F56 of the target, an SRPBCC family protein, puts an aromatic ring on a strand beside V57 and L61. The site also takes in a helix running from L114 to E129, with small alanines along its face and charged residues at its far end.

Target sequence: MVEARSDVILPVSPEAAFAAVSDLDHADWLPAVRGVRHIGGPSGGVGARYEVEAGFVGRHLRGVLVCRELSPPRRLVMVLEEGLDLTITVDVAAAGGGCSVEIAARYSVGSGPLAGAVERASQGAARRETARACEQLAGRFGRKVNQQRPA

The starting binder is a helical minibinder of 87 residues: SKEKREKMKEIIKDLIKEMLIKFFPFAVDDSIFKLLAKIPKESLEYLVKNADKELVEKFKKLAGDFSKEELKEILLEALKEVKKEVQ

Structure prediction before any mutation:
């Protein structure tokens, strides 16, 4: 089992950042995912199930993320229902007039002597994906701002 | 035979791809390919152990036609081809 994490400072309140992150029907900050939609469980609550869709190695992949924990405005925990044993944790805290957001991925890839080595070998890519998620969150608050920026 | 060898290579490529799918979204790092190529016997055992049942059966039906050295060579070719496909 290994973990990868990244963090970003956002120029919005913890409440605004958490509302954006926890609104998974509009989760454009998930960089590997082409679409997300709520398919069951209490909307915006623990037990909410979201179908995620992605393309990878020439295949259409579908998976289900389940909300395991929701503690506004501080913490969201999502788990992948099947496949990779993956937990995504988002932690939000007040920081410097805005907030910090930390995105962590914790995963394991099976059993046997090679599994640990494969987990460690993939950790660089996992760090890059958490960093891309943080960048997309920053872009969400900044990229839309280019129409509002002084030019 | 050349046909059997090509079929085995495609089966092993599918084993690799199924493993990469399990690493979604983290699966496209060169370090995974370098690791698997460095220890091909252990890599093949891992791929077979963790693959879908239907794919494992396809592998097992044909694996008896190849020596351990042939399977290692086929795995290394399959790794190169899959790496090229995902880049």
């Amino acid at each position: 089992m290994v973990e990868a994490r990244s963090d970003v400072i956002l120029p919005v309140s913890p409440e605004a950042a958490f509302a954006a992150v926890s609104d998974l029907d509009h989760a454009d900050w998930l960089p590997a995912v082409r679409g997300v939609r709520h398919i069951g469980g209490p909307s915006g609550g623990v037990g909410a199930r979201y179908e995620v869709e992605a393309g990878f190695v020439g295949r259409h992949l579908r998976g289900v993320l389940v909300c395991r924990e929701l503690s506004p405005p501080r913490r969201l925990v999502m788990v992948l229902e099947e496949g990779l044993d993956l937990t995504i944790t988002v932690d939000v805290a007040a920081a410097g007039g805005g907030c910090s957001v930390e995105i962590a991925a914790r995963y394991s890839v099976g059993s046997g002597p090679l599994a640990g080595a494969v987990e460690r070998a993939s950790q660089g890519a996992a760090r890059r994906e958490t960093a891309r998620a943080c960048e997309q969150l920053a872009g969400r608050f900044g990229r839309k701002v280019n129409q509002q920026r002084p030019a | 035979s050349k046909e059997k060898r090509e079929k085995m290579k495609e089966i092993i490529k599918d084993l690799i791809k199924e493993m990469l799918i399990k690493f979604f979204p983290f699966a496209v790092d060169d370090s995974i390919f370098k690791l698997l190529a460095k220890i091909p016997k252990e890599s093949l055992e891992y791929l077979v152990k963790n693959a879908d049942k239907e794919l494992v059966e396809k592998f097992k039906k044909l694996a008896g036609d190849f020596s351990k050295e042939e399977l290692k060579e086929i795995l290394l070719e399959a790794l190169k081809e899959v790496k090229k496909e995902v880049q």

All structures and binding effects described here are predicted by computer, and none has been measured. Each variant is made from the best design so far, called the baseline, and compared with it. Edits always refer to binder residues.

Problem: The binder's L35, in its second helix, rests against the target's A117 and V118. What does L35G do?

Solution: Predicted affinity is lower, so the baseline keeps leucine. The variant has no reliably modelled placement. Glycine probably both removes a hydrophobic contact and loosens the helix that presents it.

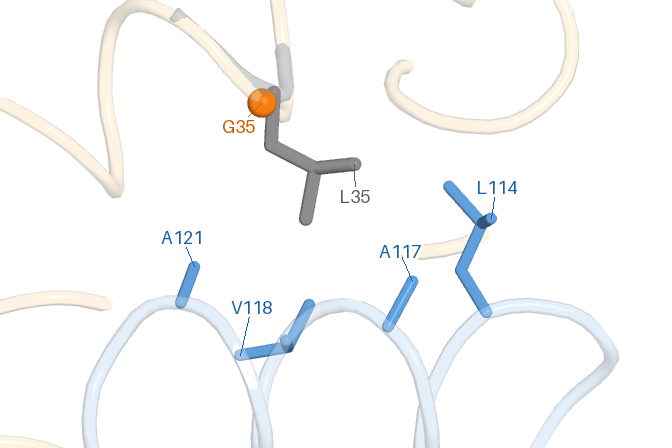
L35G near the target's L114, A117, V118 and A121, with the old side chain gray, the new one orange and target residues blue, as in all close-ups. The close-ups each come from a single predicted structure, whose polar contacts are dashed; a bond that most other predictions lack is treated as absent in the text.

Problem: Next door, the binder's L36 only grazes the target's L114. How does L36V fare?

Solution: It ranks lower and is dropped. Its position on the target is uncertain, and so light an original contact explains little. Valine is shorter and less suited to helices, so it may disturb the binder's own packing.

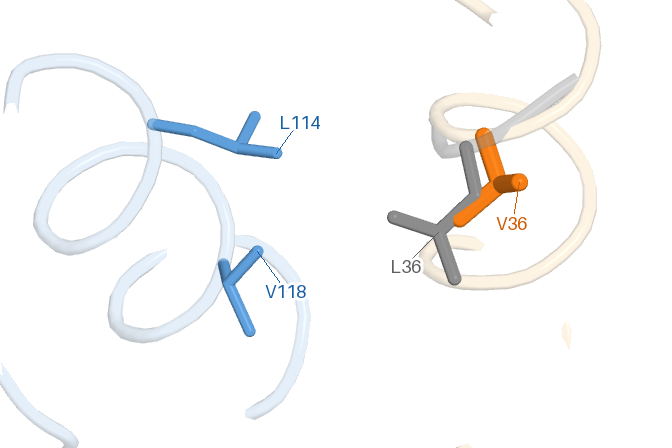
L36V laid onto the earlier design's pose, with the target's L114 and V118.

Problem: L36K puts a long, charged side chain in place of the same leucine at the edge of the target's L114. What follows?

Solution: This edit is expected to hurt, and again no dependable pose emerges. Lysine suits helices well, so the simplest inference covering both replacements is that this position needs leucine's hydrophobic bulk. L36 stays.

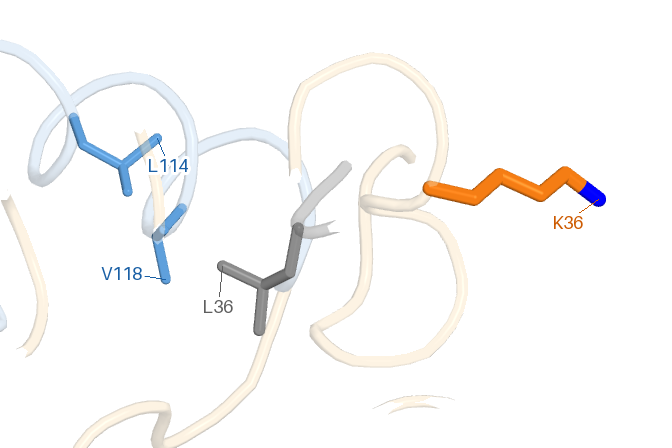
L36K laid onto the earlier design's pose, beside the target's L114 and V118.

Problem: The binder's A27, in the loop after the first helix, brushes the target's F56. What is the effect of A27G?

Solution: The variant ranks higher and becomes the baseline. G27 lies lightly against the target's F56 and A125, and the binder's N50 gains contact with the target's G110. Losing the methyl group may let the loop settle between strand and helix, or adopt backbone angles that alanine disfavors.

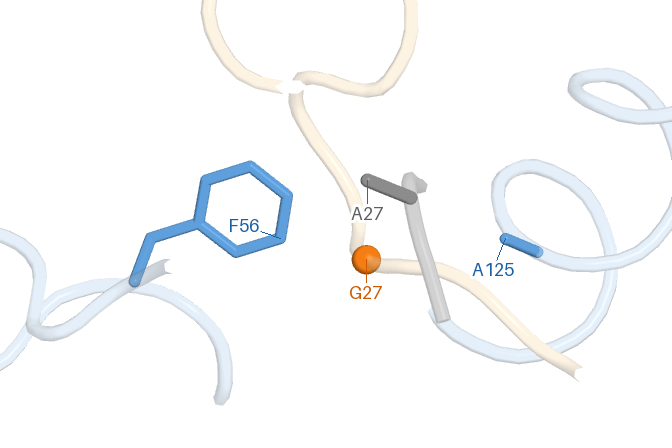
A27G with the target's F56 and A125.

Problem: In the baseline, I21 of the binder's first helix meets the target's F56 and L61. How does I21R compare?

Solution: Predicted affinity is about the same, and the edit is not adopted. R21 still reaches L61, but neither it nor the binder's L20 holds F56. Arginine's hydrocarbon stem can plausibly stand in for part of isoleucine while its charge faces water.

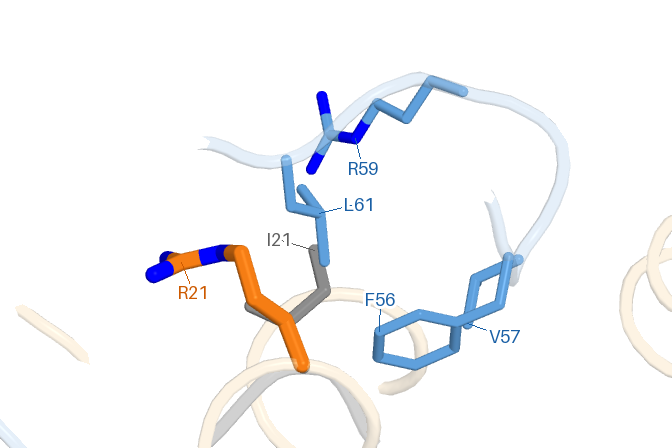
I21R with the target's F56, V57, R59 and L61.

Problem: The binder's F23, in the first helix, lies against the target's L84, V109 and G110, and its backbone hydrogen-bonds to the target's S122. What happens with F23W?

Solution: Tryptophan is expected to hurt, so phenylalanine remains. W23 keeps the hydrogen bond and the contacts with V109 and G110 but loses L84. The larger double ring probably cannot sit in the same orientation.

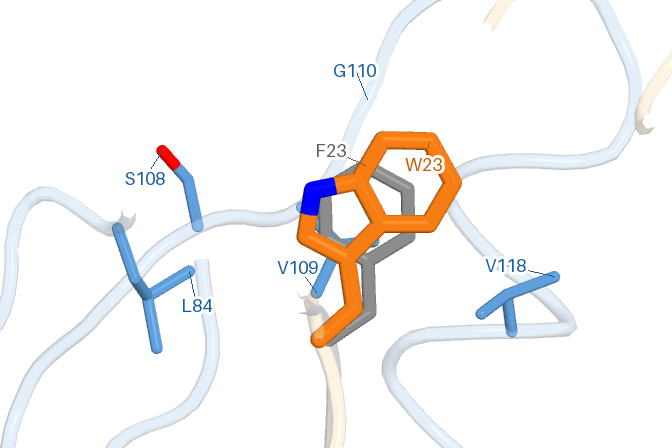
F23W among the target's L84, S108, V109, G110 and V118.

Problem: In this baseline, the binder's loop residue F24 covers the target's V118, A121 and S122. What does F24H bring?

Solution: It brings lower predicted affinity and is set aside. H24 makes only a glancing contact with the target's F56. The binder's S31 gains a hydrogen bond to the backbone of the target's A121, while the one from the binder's F23 to S122 disappears. A smaller, polar ring is likely a poor match for these mostly nonpolar surroundings.

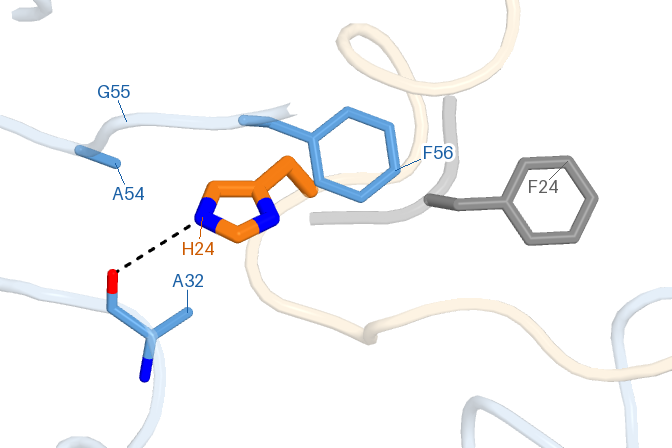
F24H, with the old binder laid onto the new pose, near the target's A32, A54, G55 and F56.

Problem: At the end of the binder's last helix, V86 leans on the target's V57. Where does V86P rank?

Solution: It ranks roughly level with the baseline, which stays. P86 skims the target's V57 and G58, while the binder's K17 loses V57 and its L20 loses F56. Proline may be tolerated because so little helix follows it.

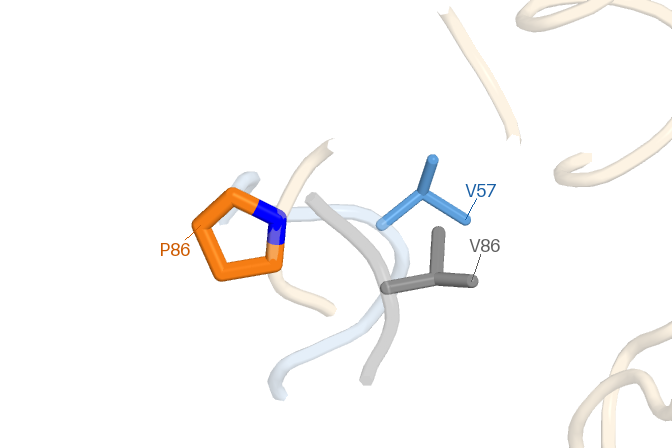
V86P beside the target's V57.

Problem: The binder's G27 sits just within reach of the target's F56 and A125. What comes of G27M?

Solution: The variant ranks lower, and glycine is retained. M27 reaches the target's Y107, and the binder's S31 meets the target's A121. However, the binder's F24 leaves A121 and S122, and its F23 loses the hydrogen bond to S122. Since glycine also outranks alanine, a side chain here probably interferes with how the loop seats.

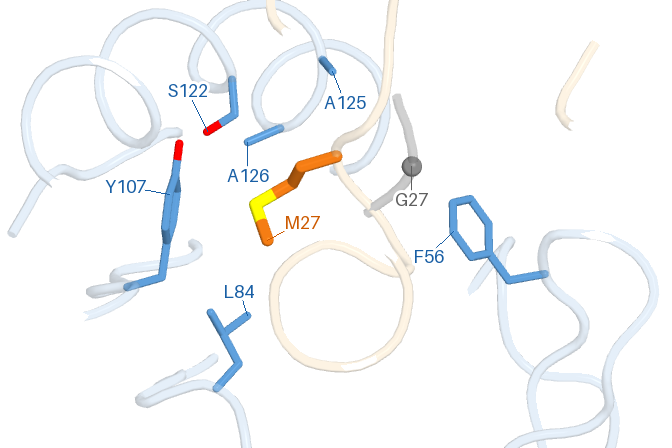
G27M with the target's F56, L84, Y107, S122, A125 and A126.

Problem: The binder's F26, in the same loop, contacts the target's L86, A105, Y107, A126 and E129. How does F26L do?

Solution: Predicted affinity hardly moves, and the baseline keeps F26. Leucine retains Y107, A126 and E129, exchanging L86 and A105 for the target's P31. This suggests that the pocket needs hydrophobic filling more than aromaticity.

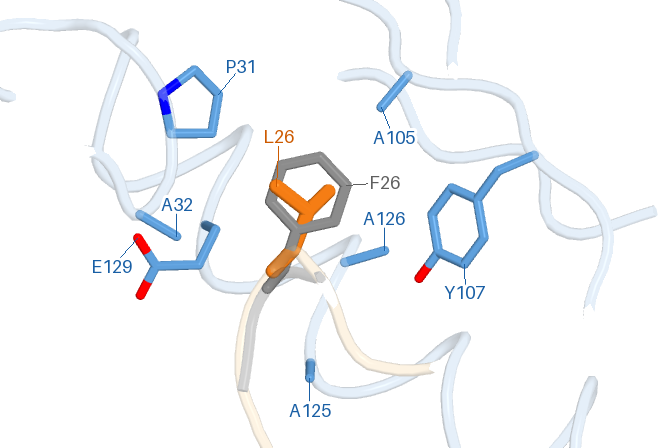
F26L among the target's P31, A32, A105, Y107, A125, A126 and E129.

Problem: The binder's L35 rests on the target's A117, and its K49, in the third helix, lies along the target's S111 and G112. What is the result of L35Q+K49F?

Solution: Together they are expected to hurt, and neither is kept. Q35 loosens its hold on A117, and F49 retains only S111. The binder's N50 loses the target's G110, although its I21 gains the target's V57. A polar residue at 35 is a plausible cause, given the glycine result, but the edits' effects cannot be separated.

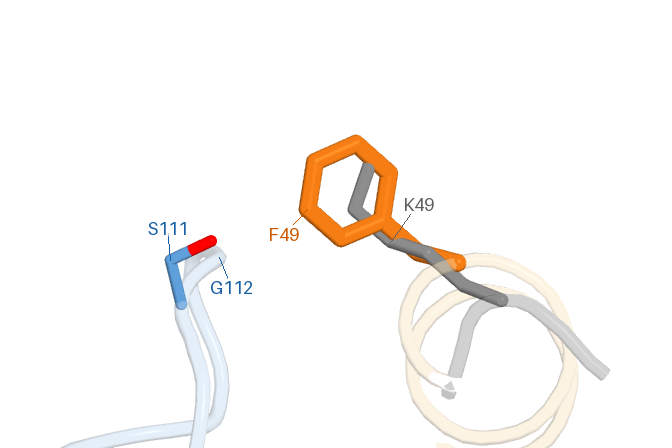
K49F with the target's S111 and G112.

Problem: V86T gives a hydroxyl group to the binder valine that meets the target's V57. How does it compare?

Solution: The ranking is essentially unchanged, so valine stays. T86 touches V57 only faintly. With proline also tolerated, this peripheral contact appears to contribute little.

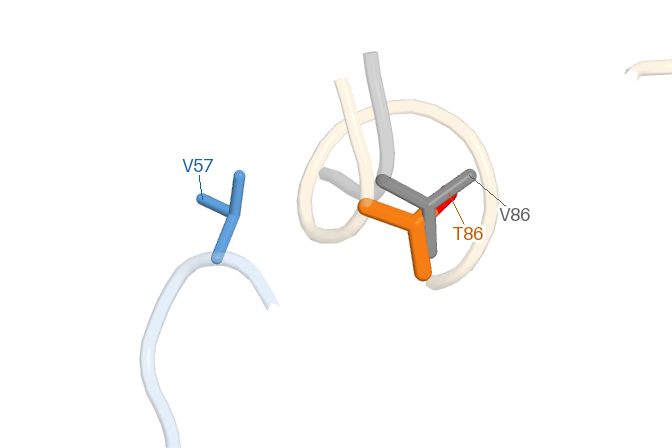
V86T next to the target's V57.

Problem: The binder's loop residue D29 forms a salt bridge with the target's R128, and its S43, in the third helix, grazes the target's L114. What does D29Q+S43F do?

Solution: Predicted affinity is far lower, and the pair is discarded. The variant cannot be placed on the target with confidence. Glutamine lacks the charge that pairs with R128, and phenylalanine may crowd the space near L114. Either or both could be responsible.

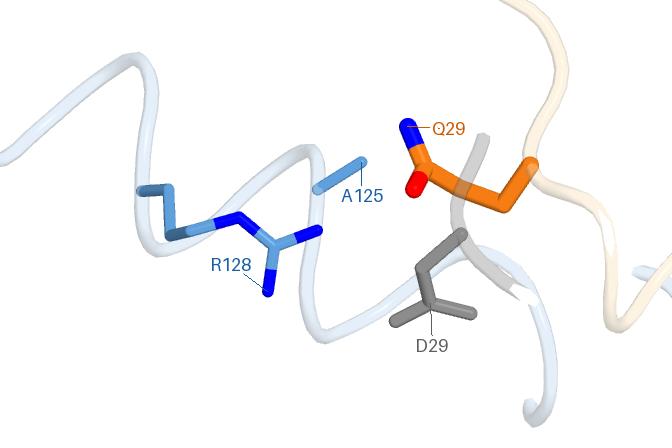
D29Q with the target's A125 and R128.

Problem: M19, in the binder's first helix, has no consistent contact with the target. What is the effect of M19E?

Solution: Glutamate is expected to help, and this variant becomes the baseline. E19 itself only brushes the target's V118. The binder's F23 now presses against V118 and S122, giving up the target's G110 and its hydrogen bond to S122, while the binder's F24 trades V118 for the target's V52. The gain may come from reseating these rings, though the contacts do not show why glutamate would cause that.

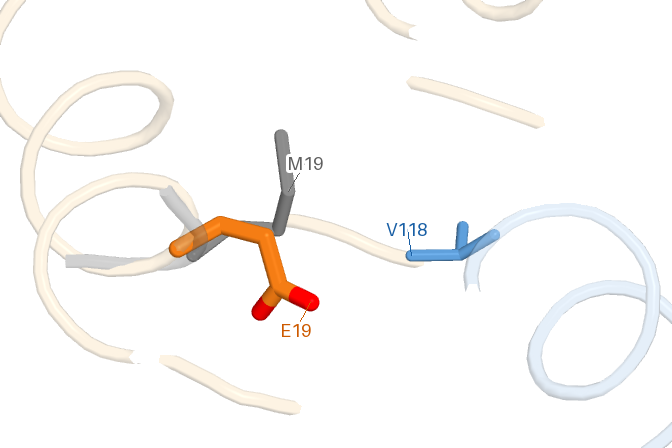
M19E near the target's V118.

Problem: The binder's F26 now nestles among the target's L84, Y107, A125, A126 and E129, and its D29 still pairs with the target's R128. How does F26Y+D29W fare?

Solution: It ranks far lower, with no trustworthy pose, and the baseline stands. Tyrosine adds a hydroxyl to a largely nonpolar pocket, and tryptophan removes the salt bridge. Both variants lacking D29 fall steeply, which points toward that charge, but each carries a second edit.

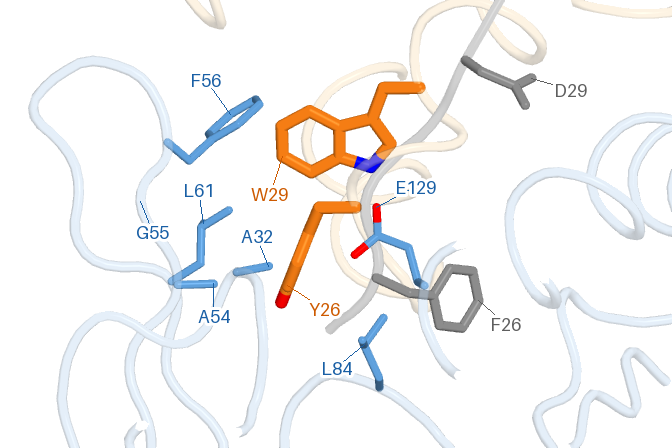
F26Y+D29W with the target's A32, A54, G55, F56, L61, L84 and E129.

Problem: The binder's I21 contacts the target's L61, and its loop residue I39 just reaches the target's L114. What happens with I21F+I39K?

Solution: Predicted affinity is higher, and both edits enter the baseline. F21 spreads across the target's F56, V57, R59 and L61, while K39 still only grazes L114. The binder's K22 gains the target's L84, its K49 gains S111 and G112, and its K17 loses V57. The ring's broad coverage is an appealing explanation, but lysine may also suit an exposed edge, and neither edit is tested alone.

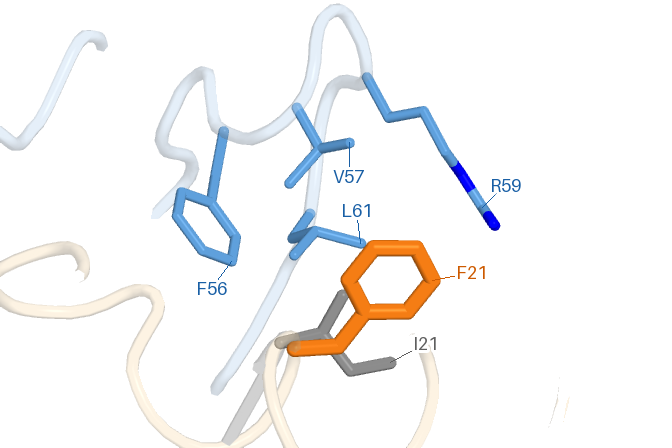
I21F with the target's F56, V57, R59 and L61.

Problem: The binder's loop residue V28 sits against the target's F56. Where does V28Y rank?

Solution: It ranks far below the baseline, so valine is kept. Y28 still meets F56, and the binder's F26 gains the target's L86, but its L35 loses the target's A121. These modest shifts do not explain so large a drop, although the bulky ring may strain the loop.

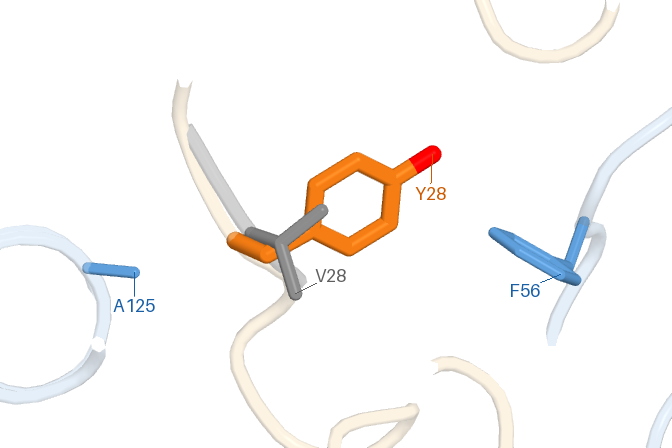
V28Y with the target's F56 and A125.

The best design overall carries M19E+I21F+A27G+I39K. It ranks far higher than the start, and its interface is predicted with confidence.

Final sequence: SKEKREKMKEIIKDLIKEELFKFFPFGVDDSIFKLLAKKPKESLEYLVKNADKELVEKFKKLAGDFSKEELKEILLEALKEVKKEVQ

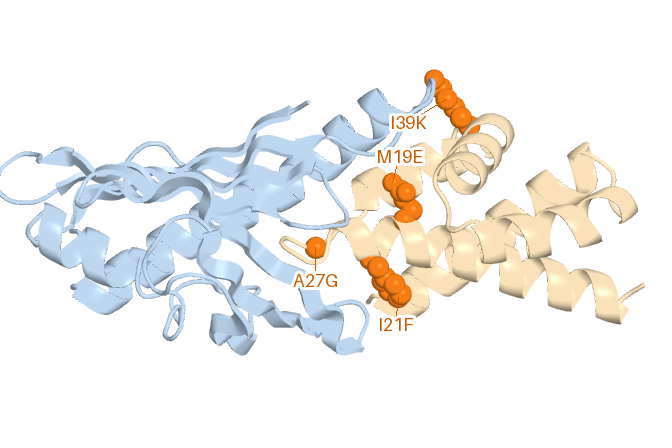
The whole final complex, with the target pale blue, the binder pale orange and side chains that differ from the start as orange spheres.

The predictions favor a binder that lays hydrophobic side chains on both the target's strands and its helix. The binder's L20, F21, F24 and V28 gather around the target's F56. Its F23 lies among the target's L84, V109, V118 and S122, and its F26 fills the pocket by Y107 and A126, where leucine does about as well. The binder's L35 and Y46 cover the target's helix from L114 to A121, and its K49 and N50 meet the loop from G110 to G112.

On the binder, the predictions also favor glycine at 27, glutamate at 19 and leucine at 36, despite their light contacts. Phenylalanine at 21 and lysine at 39 are supported only as a pair. Aspartate at 29, facing the target's R128, looks worth keeping, though its role is never isolated. Position 86 is permissive. The changes to avoid are extra bulk at 23, 27 or 28, a polar ring at 24, and smaller or polar replacements for the leucines at 35 and 36.